# Designing a nanobody against phosphoheptose isomerase

Our target is phosphoheptose isomerase from Myxococcia, possibly a single domain of it.

Target sequence: MTDFERFTAKYYDDLIDTIRRLDRRALRPVLDVLMTVAERGSTLWIAGNGGSAALADHTACEISKGTHANSEPPIHAVSLTANGPMMTALANDVAYDQVFSRQLEFYLDEGDALLFVSTSGNSPNVLEACRYARKCKAPTIAFVGYQGGELAHLADHVVHAEVDNCGIAEDVLQSVMHVLTQYIEAKRKGGLG

Starting nanobody, numbered sequentially rather than by an antibody scheme: QVQLVESGGGLVQAGGSLRLSCAASGITGEVKSMGWYRQAPGKERELVAGILSSTGSIYYADSVKGRFTISRDNAKNTVYLQMNSLKPEDTAVYYCAAVLLESPNDYYWGQGTQVTVSS

Structure prediction before any mutation:
């Protein structure tokens, strides 16, 4: 077996193990927050850095479009990483640690909720935004990897892909959003039997 | 009702050690996390070390990594903080906290135990 084949086998073994160890009970509170947002006509704000910003943007798309059914209220999901000018202006004029929390000062309204994607759970801009949301009494959800970081202790609800690999953590956390959006779509369209 | 009782605080010279204990009782639901916080005079309360119940994963603040060790005895619902190589900057009231899965915004706090590190 070559080094590449051995590396690939271990990588996918670790991915499978991480999926198997995921606490599926953690998904129910996330689903409940999404449905409450839908019922209220409020907004889910989503944030993350790097690959987790890509997850945030994709998650906003999946929750809004992917759960759509003509007879059901839309689920408003908006990524705080999607407005490049806002990101650069806040980073340049205020501080990079405040690029998400300052946007929440502009946009967060009663009944809104937060989803933070941070594999380390220690990104300062995510932590600041979570502190702000908590002070405003908005429900907070954390999608984390590794050891969960400070974010896992700060957020109300935690989905923890416990693995020391950023790529595996992101893949597992992305799968959770697919599960939730596909379940909601199927439920709304009467496809769960 | 949930009750947390800290013990083990006191006065110690710099470089010394203390072991804090937190006995939890009255927990009727699943625990999300337990941990140790501290509050120095004029400062906000900060998370020092924490354990997630779901995975057993441990968090340490950067200021205490390598010096402090958190552990728990699930059979006794007791959480410990072993504090080694203490510095005057560690002087604070140390609080044990528990967070339940069903009410994650409602932190249960102990009364606090004073740790004073003299130079």
């Amino acid at each position: 077996m070559t080094d590449f084949e051995r590396f690939t086998a271990k990588y996918y073994d670790d991915l499978i193990d991480t999926i198997r160890r995921l606490d599926r009970r953690a998904l129910r509170p996330v689903l409940d927050v999404l449905m409450t947002v839908a019922e209220r006509g409020s907004t889910l704000w989503i944030a993350g850095n790097g690959g987790s910003a890509a997850l945030a943007d994709h998650t906003a798309c999946e929750i809004s479009k992917g759960t759509h059914a003509n007879s059901e209220p839309p689920i408003h999901a908006v990524s705080l990483t999607a407005n490049g000018p806002m990101m650069t202006a806040l980073a340049n004029d205020v501080a990079y640690d405040q690029v998400f929390s300052r946007q929440l000062e502009f946009y967060l309204d009663e009944g809104d909720a937060l989803l933070f994607v941070s594999t380390s759970g220690n990104s300062p801009n995510v932590l600041e935004a979570c502190r702000y949301a908590r002070k405003c009494k908005a429900p907070t959800i954390a999608f984390v990897g590794y050891q969960g970081g400070e974010l896992a202790h700060l957020a109300d609800h935690v989905v923890h892909a416990e693995v020391d690999n950023c790529g595996i953590a992101e893949d597992v956390l992305q799968s959770v959003m697919h599960v939730l959006t596909q379940y909601i779509e199927a439920k709304r369209k009467g496809g769960l039997g | 009702q949930v009750q947390l009782v800290e013990s083990g605080g006191g006065l110690v010279q710099a470089g010394g050690s203390l072991r804090l204990s937190c006995a939890a009782s009255g927990i009727t639901g699943e625990v999300k996390s337990m941990g140790w916080y501290r509050q120095a005079p004029g400062k906000e309360r900060e998370l020092v070390a924490g354990i997630l119940s779901s995975t057993g994963s441990i968090y340490y603040a950067d200021s205490v990594k390598g010096r402090f060790t958190i552990s728990r005895d699930n059979a006794k619902n007791t959480v410990y903080l072993q504090m080694n190589s203490l510095k005057p900057e560690d002087t604070a009231v140390y609080y044990c906290a528990a967070v339940l899965l069903e009410s994650p915004n409602d932190y249960y706090w102990g009364q606090g135990t004073q740790v004073t590190v003299s130079s």

Every structure and binding outcome we discuss is computed, not measured.

## 1. E30Q/G50N/S57R/Y59H

When it comes to E30Q/G50N/S57R/Y59H, predicted binding gets far worse. In the starting binder, Glu30 in CDR1 forms a salt bridge with the target's Arg25. Over in CDR2, Gly50 grazes the target's His153, Ser57 hydrogen-bonds to its Gln147 and Glu162, and Tyr59 rests against its Gly149, Glu150 and His153.

The variant cannot be placed reliably on the target. Losing a charge pair or crowding the interface could be responsible, but we cannot separate four simultaneous replacements. The starting design remains the running best.

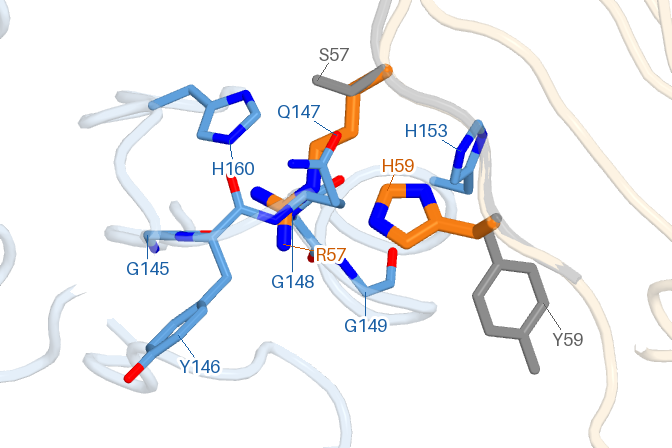
S57R and Y59H overlaid on the earlier pose, with old side chains gray, new ones orange, and target residues, including Gln147, Gly149 and His153, blue. In every panel, a dashed line is a polar contact in that particular model; some don't hold up in repeat predictions, and the text doesn't count them.

## 2. V31I

We evaluate V31I, and the computed call is strongly unfavorable. Neither valine nor isoleucine at this CDR1 position keeps steady contact with the target, so the contacts don't explain the loss. Perhaps the extra methyl group disturbs the loop. We keep valine.

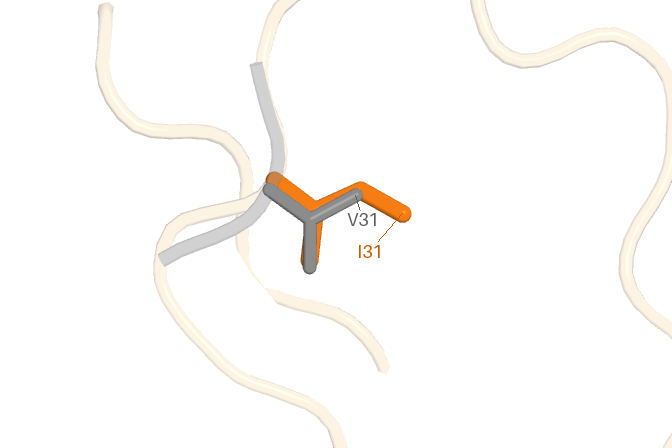
V31I, with no target residue near enough to draw.

## 3. S53G

Following S53G, predicted binding is enhanced. This CDR2 position has no lasting contact with the target before or after, so again the contacts offer no explanation. Glycine allows backbone angles that serine disfavors, which may help the loop settle. This variant becomes the running best.

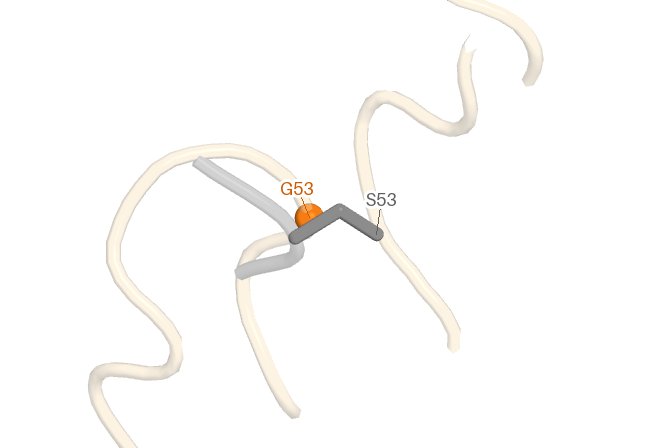
S53G, with no target residue within drawing range.

## 4. S54K

Relative to the running best, S54K is predicted to bind worse. The binder's Ser54, in CDR2, only brushes the target's Asp23. Lysine packs against that aspartate, but also brings its positive charge close to the target's Arg25.

Meanwhile, the binder's Thr55 loses its hydrogen bond and packing with the target's His160, and Ser57 loses its bond to Glu162. Repulsion and a displaced loop plausibly outweigh the new contact, and serine stays.

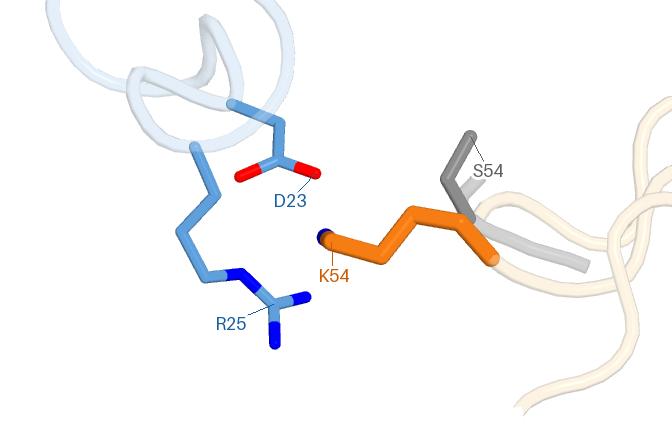
S54K beside the target's Asp23 and Arg25.

## 5. L52Q/S57T/I58P/Y107F

Next we examine L52Q/S57T/I58P/Y107F, and the result is a large predicted loss, with no trustworthy pose. In the running best, CDR2's Leu52 lies against Ala152 and His153 on a target helix, while Ser57 and, faintly, Ile58 touch the target's Gln147. Tyr107 in CDR3 hydrogen-bonds to the backbone of His153.

Glutamine makes a hydrophobic contact polar, threonine adds a branch, proline constrains the backbone, and phenylalanine lacks tyrosine's hydroxyl. Any of these might matter, and we keep none.

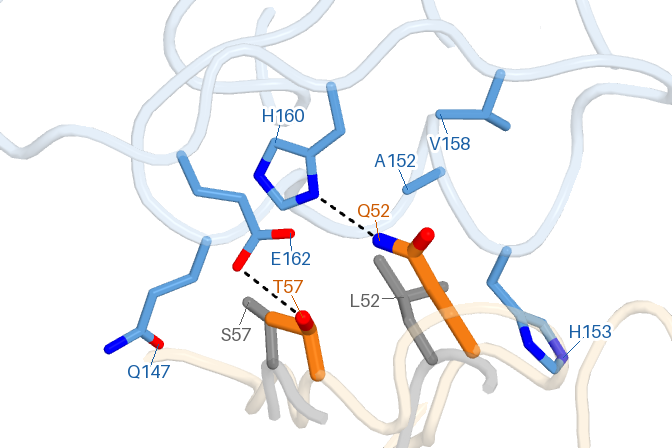
L52Q and S57T with target residues including Gln147, Ala152, His153 and Glu162.

## 6. E30G/S33D/G50S/I51D

Within the binder, E30G/S33D/G50S/I51D sharply decreases predicted affinity. Glycine at position 30 cannot keep the salt bridge to the target's Arg25. The binder's Ser33, Gly50 and Ile51 all sit at the fringe of the target's His153, and two of them become acids.

Partly burying those charges could be costly, although without a dependable pose we cannot assign blame. The running best stands.

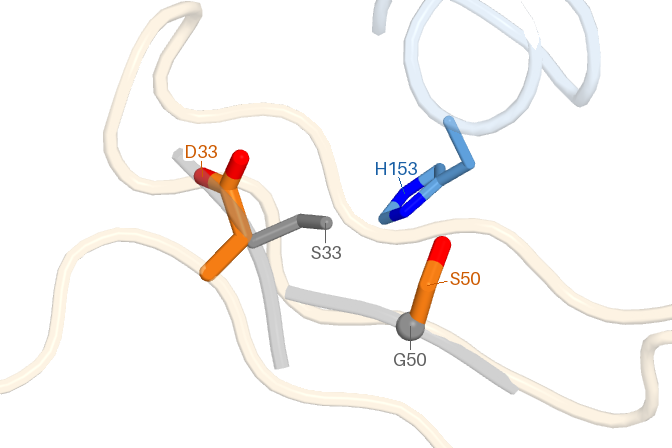
S33D and G50S overlaid on the earlier pose, near the target's His153.

## 7. N105R

Now, when it comes to N105R, predicted binding gets better. Asn105 in CDR3 hardly reaches Asp156, on a target loop. Arginine packs against that aspartate, forms a salt bridge with it, and hydrogen-bonds to the backbone of the target's Lys137.

A long, positive side chain suits an acid with a backbone acceptor nearby, and that may account for the gain here. We carry Arg105 forward.

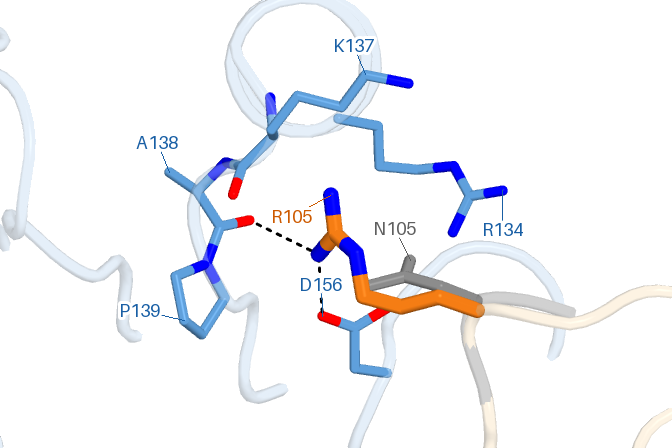
N105R with the target's Arg134, Lys137, Ala138, Pro139 and Asp156.

## 8. S33Y/L52E/T55I/R105D

For S33Y/L52E/T55I/R105D, the computed verdict is strongly unfavorable, and no convincing pose emerges. On the earlier structure, tyrosine would add bulk beside the target's His153, and glutamate would put a charge where the binder's Leu52 packs. Isoleucine cannot reproduce Thr55's hydrogen bond to the target's His160, and aspartate at 105 would face the like-charged Asp156.

Each is a plausible liability, but none is isolated. We set all four aside.

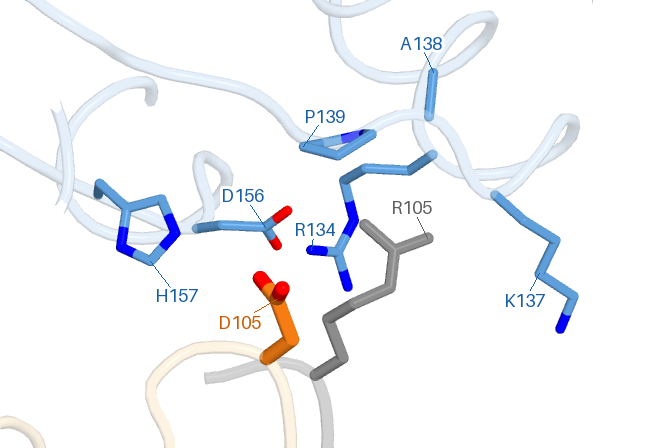
R105D overlaid on the earlier pose, with target residues including Lys137, Pro139 and Asp156.

## 9. K32N

Following K32N, predicted binding is greatly reduced. Look at what this CDR1 lysine does in the running best: it hydrogen-bonds to the backbone of the target's Ala152, His153 and Ala155, and lies against Asp156.

A helix ends here, and the exposed carbonyls at such an end welcome a positive amino group. Asparagine is neutral and probably too short to substitute. This single replacement leaves no reliable pose, so we keep Lys32 and infer that it is an anchor.

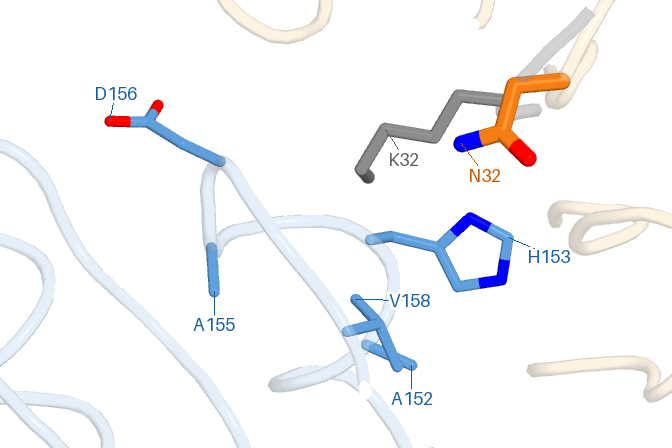
K32N overlaid on the earlier pose, with the target's Ala152, His153, Ala155, Asp156 and Val158.

## 10. S57A

Compared with the running best, S57A is expected to bind about the same. Alanine still packs against the target's Gln147 but gives up serine's hydrogen bond to Glu162, and the binder's Thr55 also loses touch with that glutamate.

The bond seems to be worth little, perhaps because water can replace it. The running best keeps Ser57.

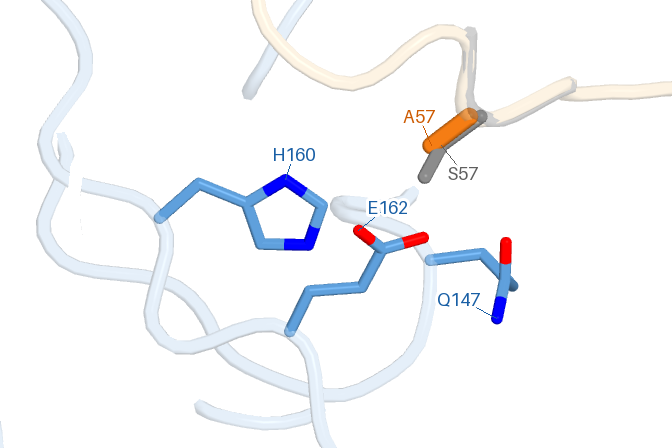
S57A with the target's Gln147, His160 and Glu162.

## 11. G50D

We turn to G50D, and the result is a large loss in modelled binding. On its own this CDR2 position looks improved: where glycine scarcely meets the target's His153, aspartate packs and hydrogen-bonds with it. The binder's Ser57 also gains a bond to the backbone of Gln147.

But the binder's Lys32 loses its bonds to the backbone of Ala152 and His153, and framework residue Leu47 comes away from His153. The new side chain appears to displace more valuable contacts. Glycine stays.

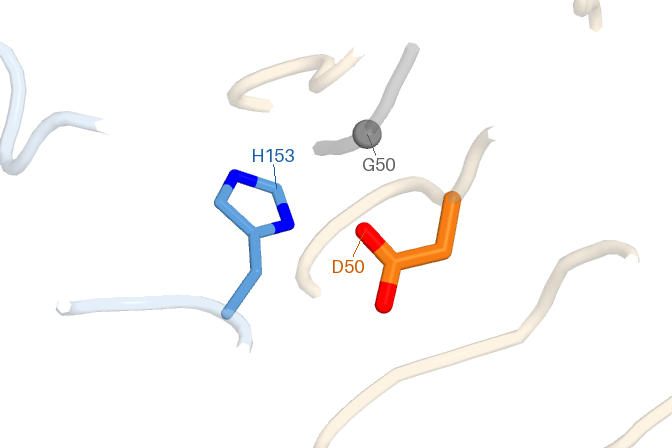
G50D beside the target's His153.

## 12. M34L/S54G/S57A/I58L

Within the binder, M34L/S54G/S57A/I58L increases predicted affinity. Leu34 in CDR1 just reaches the target's His153, with which methionine had no steady contact, and the binder's neighboring Ser33 gains a hydrogen bond to that histidine. Gly54 gives up serine's faint contact with the target's Asp23. Ala57 packs on Gln147 without bonding to Glu162, and Leu58 skims Gln147 as isoleucine did.

S57A alone was neutral, so the gain presumably involves the others or their combination, perhaps through better seating around His153. All four go forward.

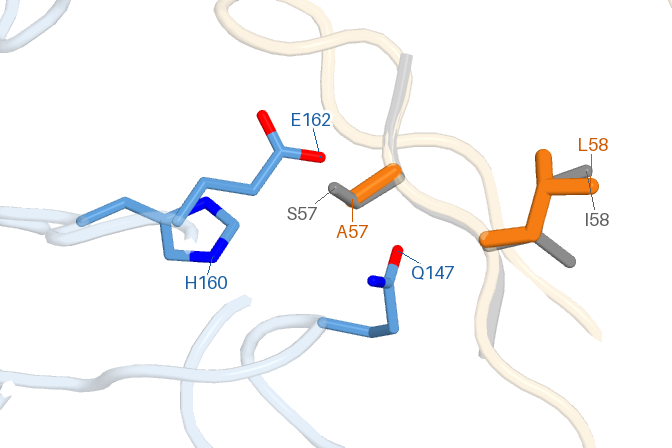
S57A and I58L with the target's Gln147, His160 and Glu162.

## 13. Y59H

When it comes to Y59H, predicted binding stays about where it was. The binder's Tyr59 covers the target's Gly149, Glu150 and His153. The smaller histidine ring keeps the first two, lets go of His153, and adds a hydrogen bond to the backbone of Glu150.

That looks like an even trade, suggesting that either ring serves here. We stay with tyrosine.

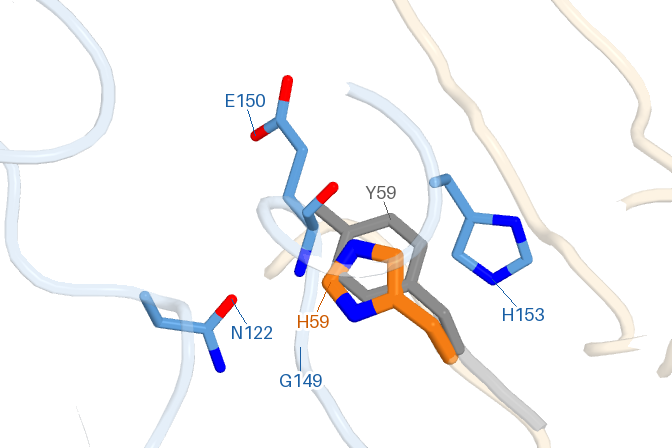
Y59H with the target's Asn122, Gly149, Glu150 and His153.

## 14. R105S

We evaluate R105S, and the computed call is neutral. Serine only brushes the target's Asp156, giving up the salt bridge, the bond to Lys137's backbone and the packing on Pro139. Elsewhere, the binder's Tyr59 gains a hydrogen bond to the target's Glu150, and its Pro104 settles against His157.

These may compensate. Although arginine helped earlier, its salt bridge appears dispensable in this background. The running best retains Arg105.

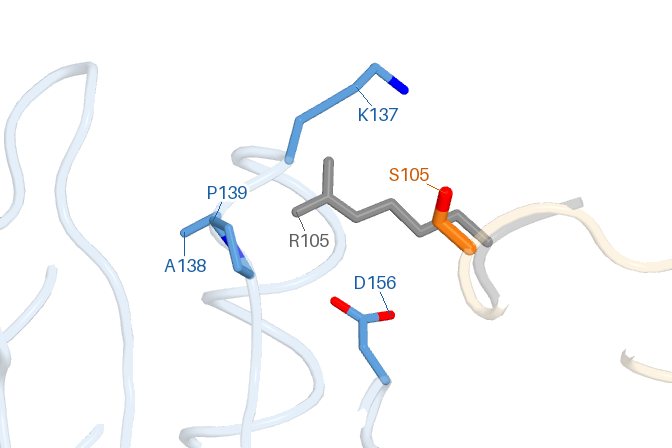
R105S with the target's Lys137, Ala138, Pro139 and Asp156.

## 15. R105Q

Following R105Q, predicted binding is essentially unaltered. Glutamine packs against the target's Asp156 and hydrogen-bonds to it, but lacks arginine's charge and its contacts with Lys137 and Pro139. The bond between the binder's Tyr59 and the target's Glu150 appears again.

So this position seems to accept several polar side chains. With nothing gained, arginine stays.

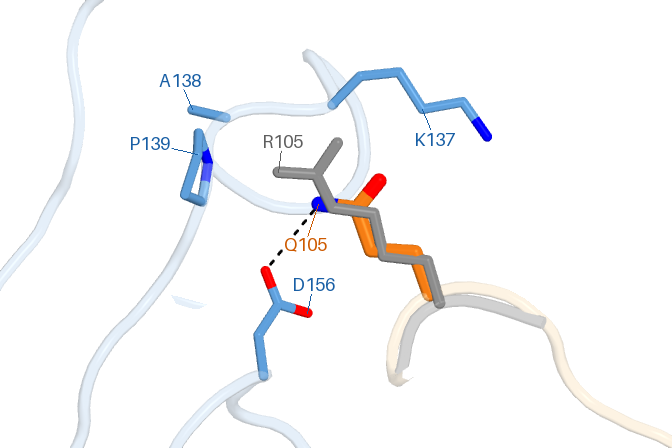
R105Q with the target's Lys137, Ala138, Pro139 and Asp156.

## 16. A57S

Relative to the running best, A57S is predicted to bind much the same. Serine keeps alanine's packing on the target's Gln147 and adds hydrogen bonds to Gln147 and Glu162, while the binder's Tyr59 bonds to Glu150.

We have now seen this swap tie in both directions, so the hydroxyl's bonds probably just repay the cost of shedding water. We keep alanine.

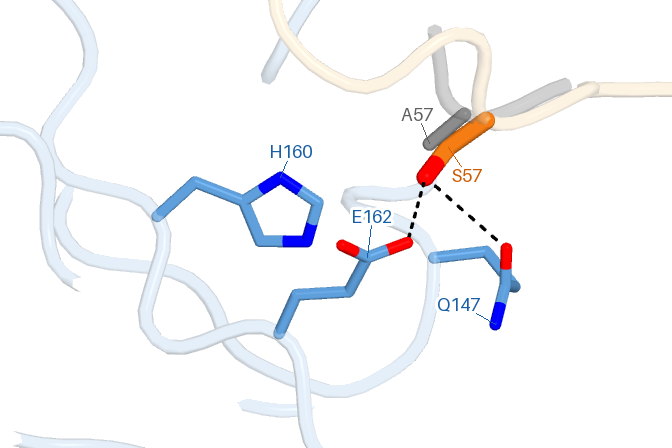
A57S with the target's Gln147, His160 and Glu162.

## 17. S33G/A57S/L58I/R105N

We examine S33G/A57S/L58I/R105N, and the result is a large predicted loss. Gly33 forfeits the hydrogen bond to the target's His153, and Asn105 retains only a faint contact with Asp156. Ser57 bonds to the target's Gln147 and Glu162, Ile58 grazes Gln147 as leucine did, and the binder's Thr55 loses its bond to His160.

A57S alone was neutral, so suspicion falls on the other replacements or the combination. The lost histidine bonds and the return to asparagine are candidates we cannot separate. We discard this variant.

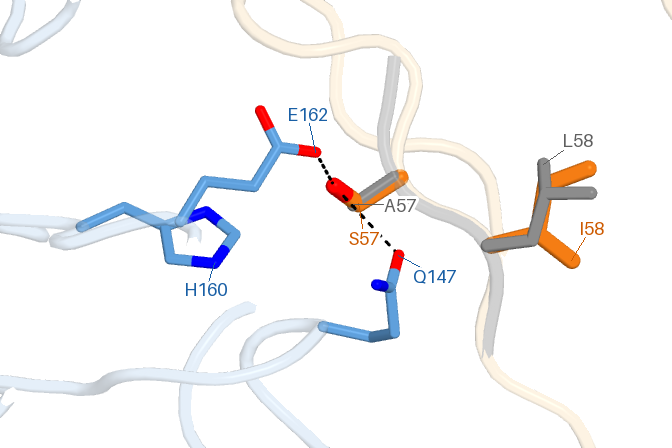
A57S and L58I with the target's Gln147, His160 and Glu162.

## What this target wants

The best design overall is variant 12, carrying M34L/S53G/S54G/S57A/I58L/N105R. It has a confidently modelled interface and is predicted to bind far better than the start.

Final sequence: QVQLVESGGGLVQAGGSLRLSCAASGITGEVKSLGWYRQAPGKERELVAGILGGTGALYYADSVKGRFTISRDNAKNTVYLQMNSLKPEDTAVYYCAAVLLESPRDYYWGQGTQVTVSS

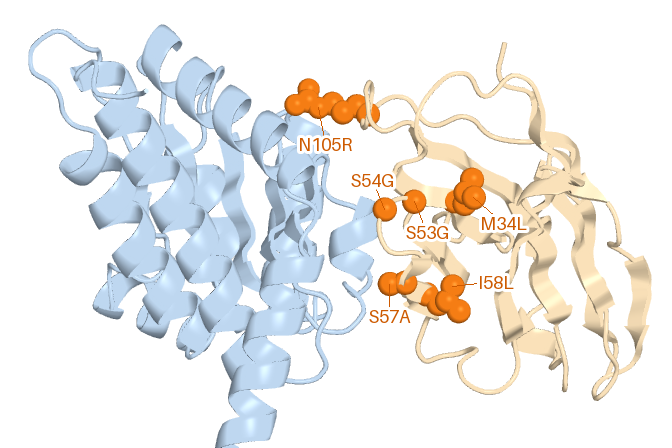
The final complex, with the target pale blue, the binder pale orange, and side chains that differ from the start as orange spheres.

The predictions favor a binder built around the target helix that carries His153. The clearest requirement is the binder's Lys32, long and positive, reaching the backbone at that helix's end. Around His153, the favored design has hydrophobic Leu47 and Leu52, a hydrogen-bonding Ser33, and no side chain at position 50. Tyr107 bonds to the histidine's backbone and packs on the target's Arg134, while position 59 takes tyrosine or histidine.

Farther out, the binder's Glu30 pairs with the target's Arg25, Thr55 bonds to His160, and Pro104 lies against Asp156, though no variant tests these alone. Position 105 does better with arginine than asparagine, yet tolerates serine or glutamine in the final background. Alanine and serine both suit position 57. Glycine is favored at 53, and Leu34, Gly54 and Leu58 are supported only as part of a group.

The predictions argue against asparagine at 32, aspartate at 50, lysine at 54 near the target's Arg25, and even isoleucine at 31. Above all, they favor preserving the central contacts, since an added hydrogen bond can count for nothing, or come with a heavy loss when it displaces the anchor.